# Fitting a nanobody to an acyl-CoA thioesterase

How does a binder hold a surface where opposite charges lie side by side? This site on an acyl-CoA thioesterase from Burkholderiales mixes arginines, acidic residues and nonpolar groups across a helix, a strand and nearby loops. Binding strips water from charged and polar groups, a cost the new contacts must repay.

Target sequence: MFVKDKIIRFQHCDPAGIVFYPHYFVLMHELVEDWFTEGIGQSYAQFVKQHGMGLPMVKVECEFLTPNSIGDVISLGLSVKRIGGSSIVLHVRGTARGRESLRSTLTVVHASLRDLRPVRVPDELRSAMARFMES

Starting nanobody (VHH): QVQLQESGGGLVQAGGSLRLSCAASGTISRIDLMGWYRQAPGKEREFVATILSSGYTNYADSVKGRFTISRDNAKNTVYLQMNSLKPEDTAVYYCAVIDDDDDAYAYWGQGTQVTVSS

The two are predicted to dock like this:
């Protein structure tokens, strides 16, 4: 499982000091990019800029369980559920203070950014993603 | 529907060797990825080794040079030769496969216990 800690800041919160839910999606997208760069070991920026490739999101399911407040440290864990020819299904769990904040399933597609056509995940990348397979 | 049968686990002294095997059966067209993962008591499951149908292999740093993964595509069987075993290799070892179809579900075996005594 790939894990990143994030600090909930003022910008993430509504006037009650509770995370406004769209910011969780931004945090999860950052997690996917960090996973690609730090976990997979391939620069996401170069993947986009030099190769014209990306991981466009095609489906998101998310359960918001325990609210998070300003100052919380949320631990976001990412694992790989499925690796298709070009599609990848990811699970994300967020925890703070020993409690589950969210559960999410993200479907991304390995695709050319020029025409958004799916492109088969090459062997090296597929093998690297398999390091994060969940049981 | 893919079914996995693991074998070859057991008790061995440090420095010893074991060979794990895992046969995939059922309704399958082709298996692209086969691999081994392990889970020690109180720890999360960790990656050990994978092999693709192309022969491309990948190993965890902790097992490089000691473990060798191989496959027999005609038998849909993956093997893990484990040499120079250490007590920290003690775990339940799981076989995993990913079918080369659009569904791309990962199938998991039941696990086989490997215990390395000092």
């Amino acid at each position: 499982m790939f894990v990143k800690d994030k600090i909930i800041r003022f910008q993430h919160c509504d006037p009650a000091g509770i995370v406004f839910y769209p910011h969780y999606f931004v945090l999860m997208h950052e997690l996917v990019e960090d996973w690609f760069t730090e976990g997979i070991g391939q620069s996401y920026a170069q993947f986009v800029k030099q190769h014209g490739m990306g991981l466009p999101m095609v489906k998101v399911e998310c359960e918001f369980l325990t609210p998070n407040s300003i100052g919380d440290v949320i631990s976001l864990g990412l694992s790989v559920k499925r690796i298709g020819g070009s599609s990848i299904v990811l699970h994300v769990r967020g925890t703070a203070r020993g409690r589950e904040s969210l559960r999410s399933t993200l479907t991304v597609v390995h695709a050319s950014l020029r025409d958004l056509r799916p492109v088969r995940v090459p062997d090296e990348l597929r093998s690297a993603m398999a390091r994060f397979m969940e049981s | 529907q893919v079914q996995l049968q693991e074998s070859g686990g057991g008790l061995v002294q440090a420095g010893g060797s074991l060979r794990l095997s895992c046969a995939a059966s059922g309704t399958i067209s082709r298996i692209d990825l086969m691999g081994w993962y392990r889970q020690a008591p109180g720890k999360e499951r960790e990656f050990v080794a994978t092999i693709l149908s192309s022969g491309y292999t990948n190993y965890a740093d902790s097992v490089k040079g000691r473990f060798t993964i191989s496959r027999d595509n005609a038998k849909n069987t993956v093997y893990l030769q484990m040499n120079s075993l250490k007590p920290e290799d003690t775990a339940v070892y799981y076989c995993a496969v990913i079918d080369d179809d659009d569904d791309a579900y990962a199938y998991w075996g039941q696990g086989t216990q490997v215990t390395v005594s000092s």

Numbering is sequential along each chain, rather than following an antibody scheme. All structures and effects come from computation, not experiment. Each round tests a mutation in the parent sequence, the best nanobody up to that point.

## CDR1 and CDR2 at the target's helix

The binder's S54, in CDR2, hydrogen-bonds to the target's D123. Will S54L let the binder engage the target more strongly? No, it is predicted to engage far less strongly, and no reliable pose emerges. Leucine cannot donate the hydrogen bond and probably crowds a carboxylate that needs a polar partner.

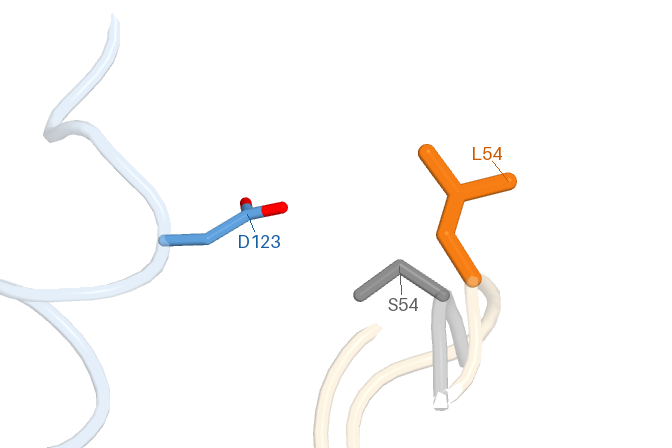
S54L near D123, with the old side chain in gray, the new one in orange and the target in blue. Each close-up shows one of several predicted models, with close polar atoms joined by dashes; a bond that most other predictions lack is treated as absent in the text.

In CDR1, D32 forms salt bridges with the target's R120 and R126. Does D32S weaken or strengthen the grip? It greatly weakens the predicted grip, leaving the binder's position uncertain. Serine is polar but neutral, so it presumably cannot satisfy two arginines as aspartate does.

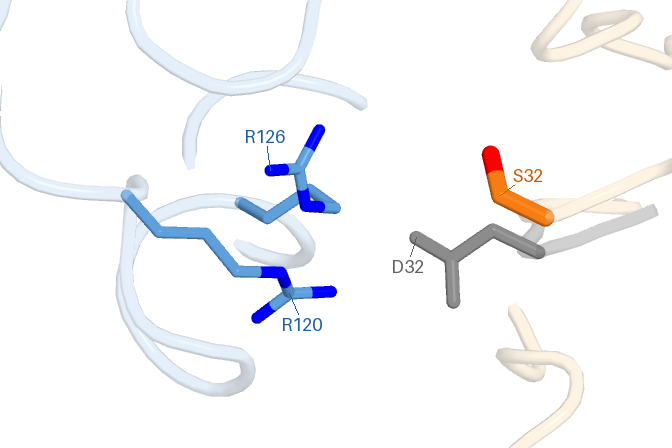
D32S with the target's R120 and R126.

The ring of Y56, in CDR2, rests against the target's E124 and S127. Is Y56A harmful or helpful? Very harmful, apparently: the prediction finds no convincing complex. A methyl group likely covers too little of the helix to replace the ring.

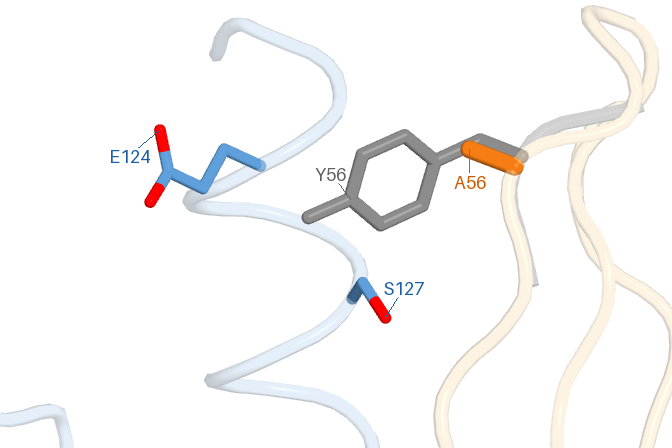
Y56A beside the target's E124 and S127.

Nearby, the binder's L52 lies against the target's D123. Is complex formation favored or disfavored by L52I? It is predicted to be disfavored, with no dependable pose. Isoleucine is equally large but branches closer to the backbone, which suggests that shape matters here as well as hydrophobicity.

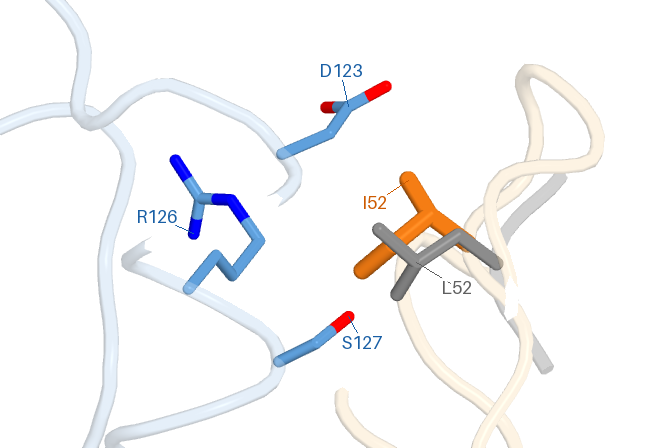
L52I with the target's D123, R126 and S127.

S54K replaces the binder's hydrogen-bond donor to the target's D123 with a positive side chain. Will the binder engage more strongly? No, far less strongly in the model, which cannot place it with confidence. Opposite charges might be expected to pair, but the lysine and leucine results together suggest that this spot suits only a short side chain.

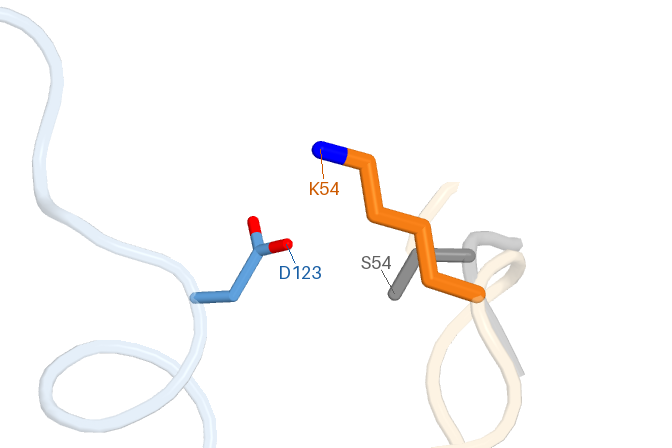
S54K next to the target's D123.

T50, in CDR2, only grazes the target's S127 and A130. Does T50D weaken or strengthen the grip? It weakens the computed grip sharply, and no trustworthy pose remains. A plausible reason is that aspartate would be partly buried with no positive partner. The starting nanobody remains the parent sequence.

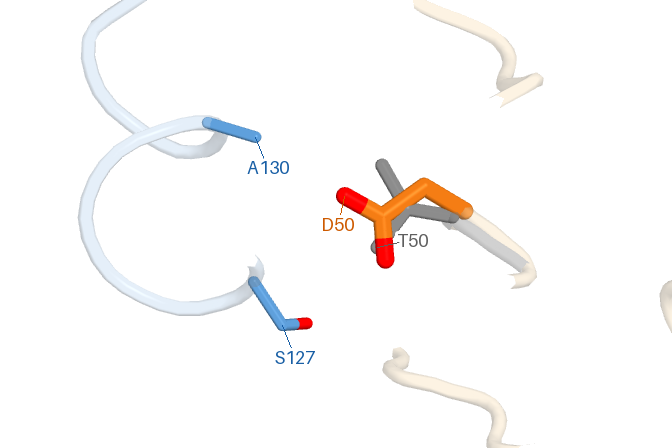
T50D, laid onto the earlier design's pose, with the target's S127 and A130.

## CDR3 and the target's basic residues

A106, in CDR3, makes only glancing contact with the target's K81 and M133. Is A106P harmful or helpful? Very helpful, according to the prediction, and it enters the parent sequence. Proline now nestles against M133, although the binder's L33 stops packing against the target's A130 and its Y105 loses a hydrogen bond to the target's R82. The ring probably offers methionine a better nonpolar partner and may also steady the loop.

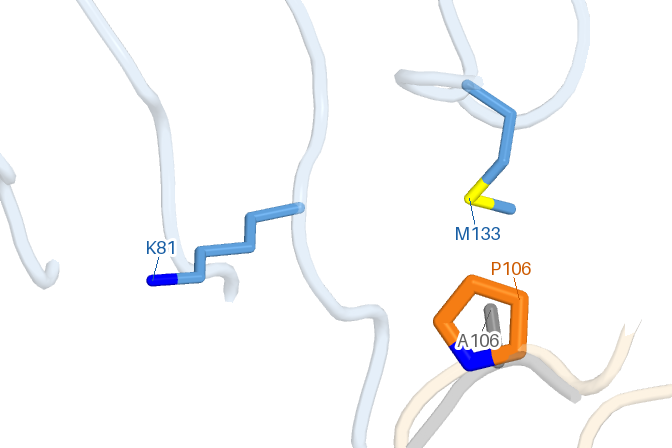
A106P with the target's K81 and M133.

In the same loop, D102 hydrogen-bonds to the backbone of the target's G85. Is complex formation favored or disfavored by D102P? It is strongly disfavored in the model. Proline merely brushes the target's G84, G85 and S87, and a gained contact between the binder's W108 and the target's E134 does not compensate. Losing the hydrogen bond and restricting the backbone may both contribute.

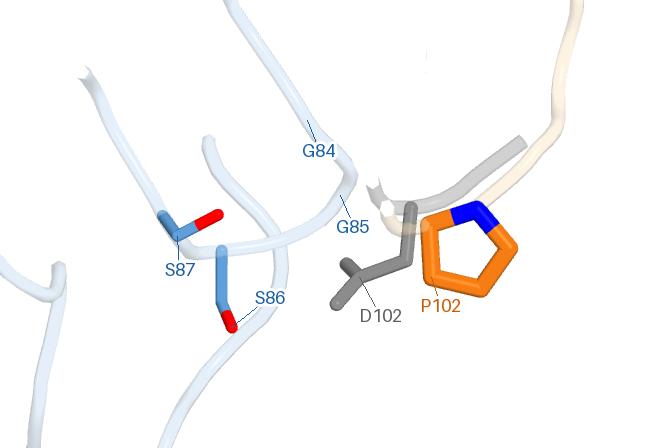
D102P beside the target's G84, G85, S86 and S87.

Back in CDR1, D32 still bridges the target's R120 and R126. Will D32W let the binder engage more strongly? No, predicted engagement is far weaker, with no reliable pose. Tryptophan can stack on arginine, yet neither this large neutral residue nor the small serine substitutes for aspartate, which points to the negative charge.

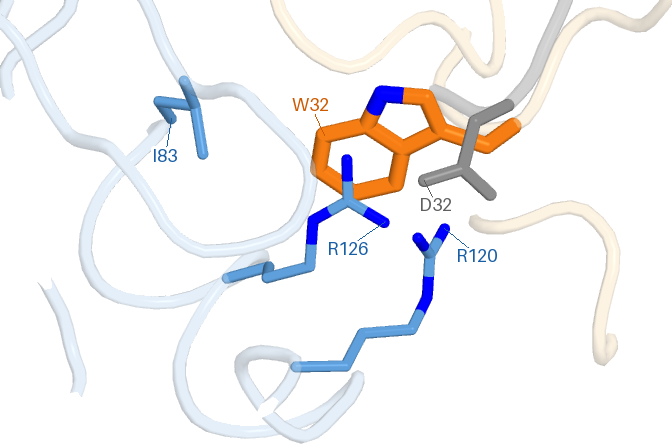
D32W with the target's I83, R120 and R126.

Y105, in CDR3, leans on the target's R82. Does Y105K weaken or strengthen the grip? It strengthens the predicted grip and is carried forward. Lysine still lies along R82, while the binder's A104 gains both packing and a backbone-to-backbone hydrogen bond with the target's I83. The binder's N58 eases away from the target's S127. Since lysine and arginine share a charge, the benefit is probably indirect, with a slimmer side chain letting CDR3 settle against the strand.

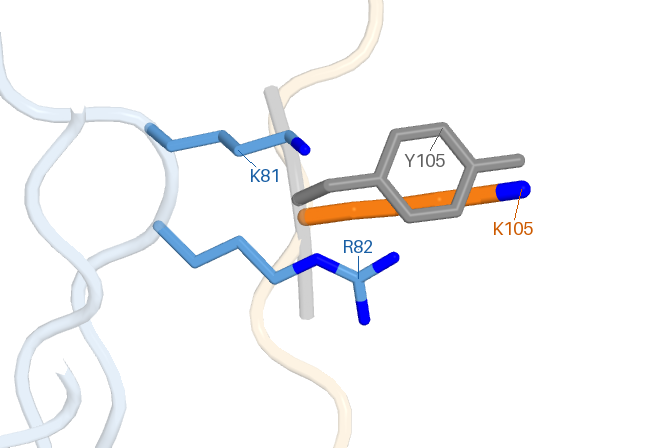
Y105K near the target's K81 and R82.

## Nonpolar side chains facing the helix

L33, in CDR1, now makes only light contact with the target's R126 and A130. Is L33Y harmful or helpful? Very harmful, apparently, and the model yields no credible pose. Light contact need not mean spare room, and tyrosine may be too bulky for the gap.

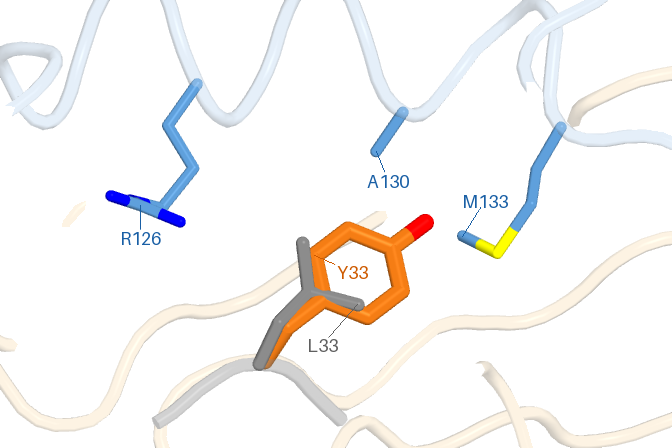
L33Y with the target's R126, A130 and M133.

The binder's L52 now rests on both D123 and R126 of the target. Is complex formation favored or disfavored by L52A? Disfavored, by prediction. Alanine retains only the D123 contact. The binder's L33 takes up packing against R126, and its N58 gains hydrogen bonds to the target's R131 and S127 backbone. In CDR3, however, I98 and A104 lose their packing and hydrogen bond, respectively, with the target's I83, and D103 loses a salt bridge to the target's R82. Together with isoleucine, this suggests that leucine's reach and shape help seat the whole binder.

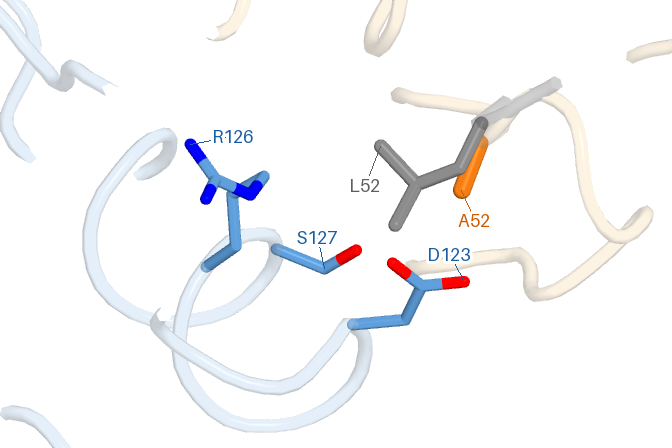
L52A with the target's D123, R126 and S127.

## CDR3 along the target's strand

The binder's D103 holds the target's R82 through a salt bridge and a hydrogen bond involving the backbone. Will D103Q let the binder engage more strongly? No, less strongly in the prediction. Glutamine scarcely reaches R82, and the binder's A104 no longer packs against the target's I83. The charge pair likely helps pin the loop to the strand.

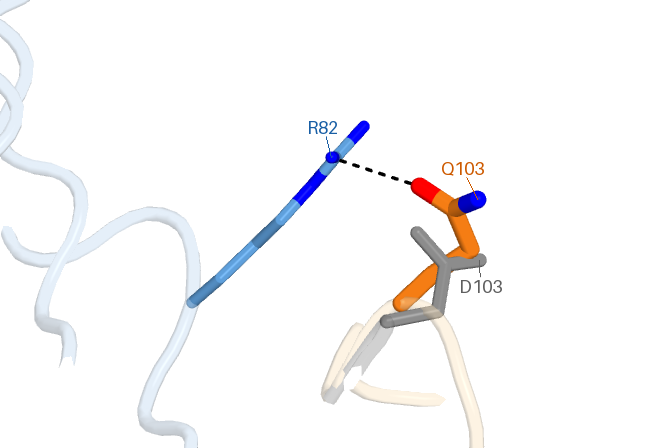
D103Q beside the target's R82.

The binder's A104 both packs against the target's I83 and hydrogen-bonds to it, backbone to backbone. Does A104G weaken or strengthen the grip? It strengthens the modelled grip and joins the parent sequence. Glycine keeps the hydrogen bond but gives up the packing, so the contacts do not explain the gain. Its wider range of backbone angles may relieve strain.

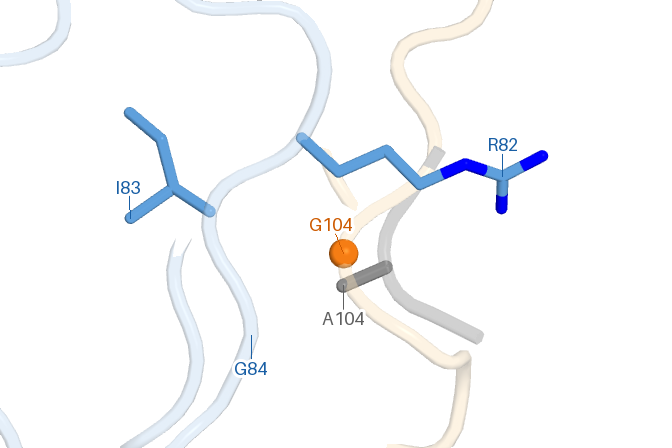
A104G with the target's R82, I83 and G84.

## The edge of CDR2

The binder's N58 skims the target's S127, A128 and R131. Is N58T harmful or helpful? Very harmful, the prediction indicates. Threonine keeps only a faint contact with S127, and the binder's D100, in CDR3, loses its salt bridge to the target's R120. That distant loss hints at a shift in pose, though the local contacts do not show why.

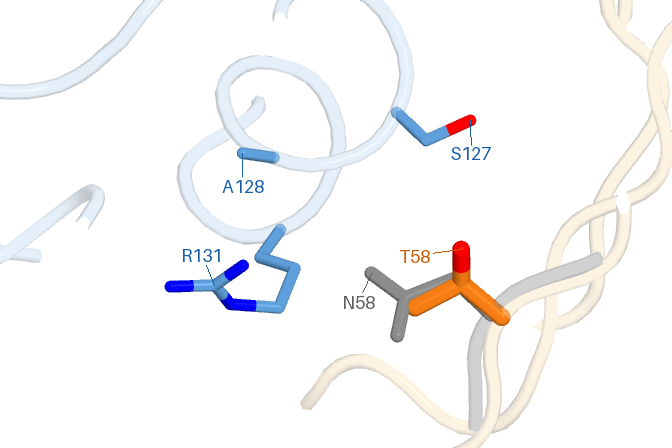
N58T near the target's S127, A128 and R131.

## The whole interface

The best design carries A104G/Y105K/A106P, all in CDR3. It has a confidently modelled interface and is predicted to bind far better than the start.

Final nanobody: QVQLQESGGGLVQAGGSLRLSCAASGTISRIDLMGWYRQAPGKEREFVATILSSGYTNYADSVKGRFTISRDNAKNTVYLQMNSLKPEDTAVYYCAVIDDDDDGKPYWGQGTQVTVSS

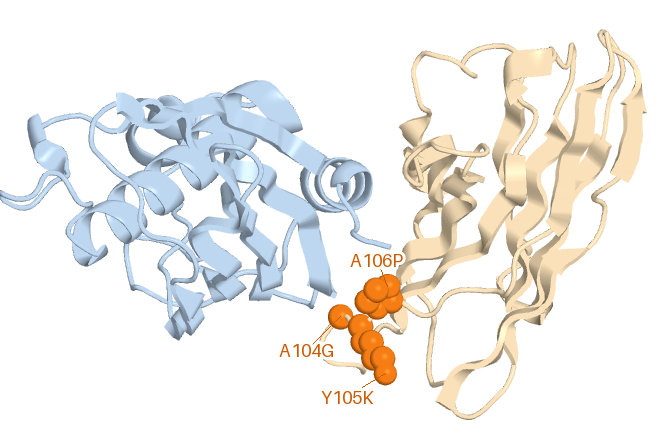
The final complex, with the target in pale blue, the binder in pale orange and the changed side chains as orange spheres.

The predictions favor acidic partners for the target's arginines: D32 for R120 and R126, D100 for R120, and D103 for R82. Along the helix, they favor a short hydrogen-bond donor at binder position 54, leucine at 52, a broad ring at 56, and a neutral T50, which now hydrogen-bonds to the target's S127.

In CDR3, they favor glycine at 104, bonded to the backbone of the target's I83, followed by lysine at 105 and proline against the target's M133. The binder's I98 and framework residues Y37 and W108 also surround that methionine, while framework F47 and R45 meet the target's R131 and S135, although none of these five was varied.

The predictions argue against neutralizing the binder's D32 or D103, enlarging S54 or L33, trimming L52 or Y56, and introducing isoleucine at 52, aspartate at 50, threonine at 58 or proline at 102.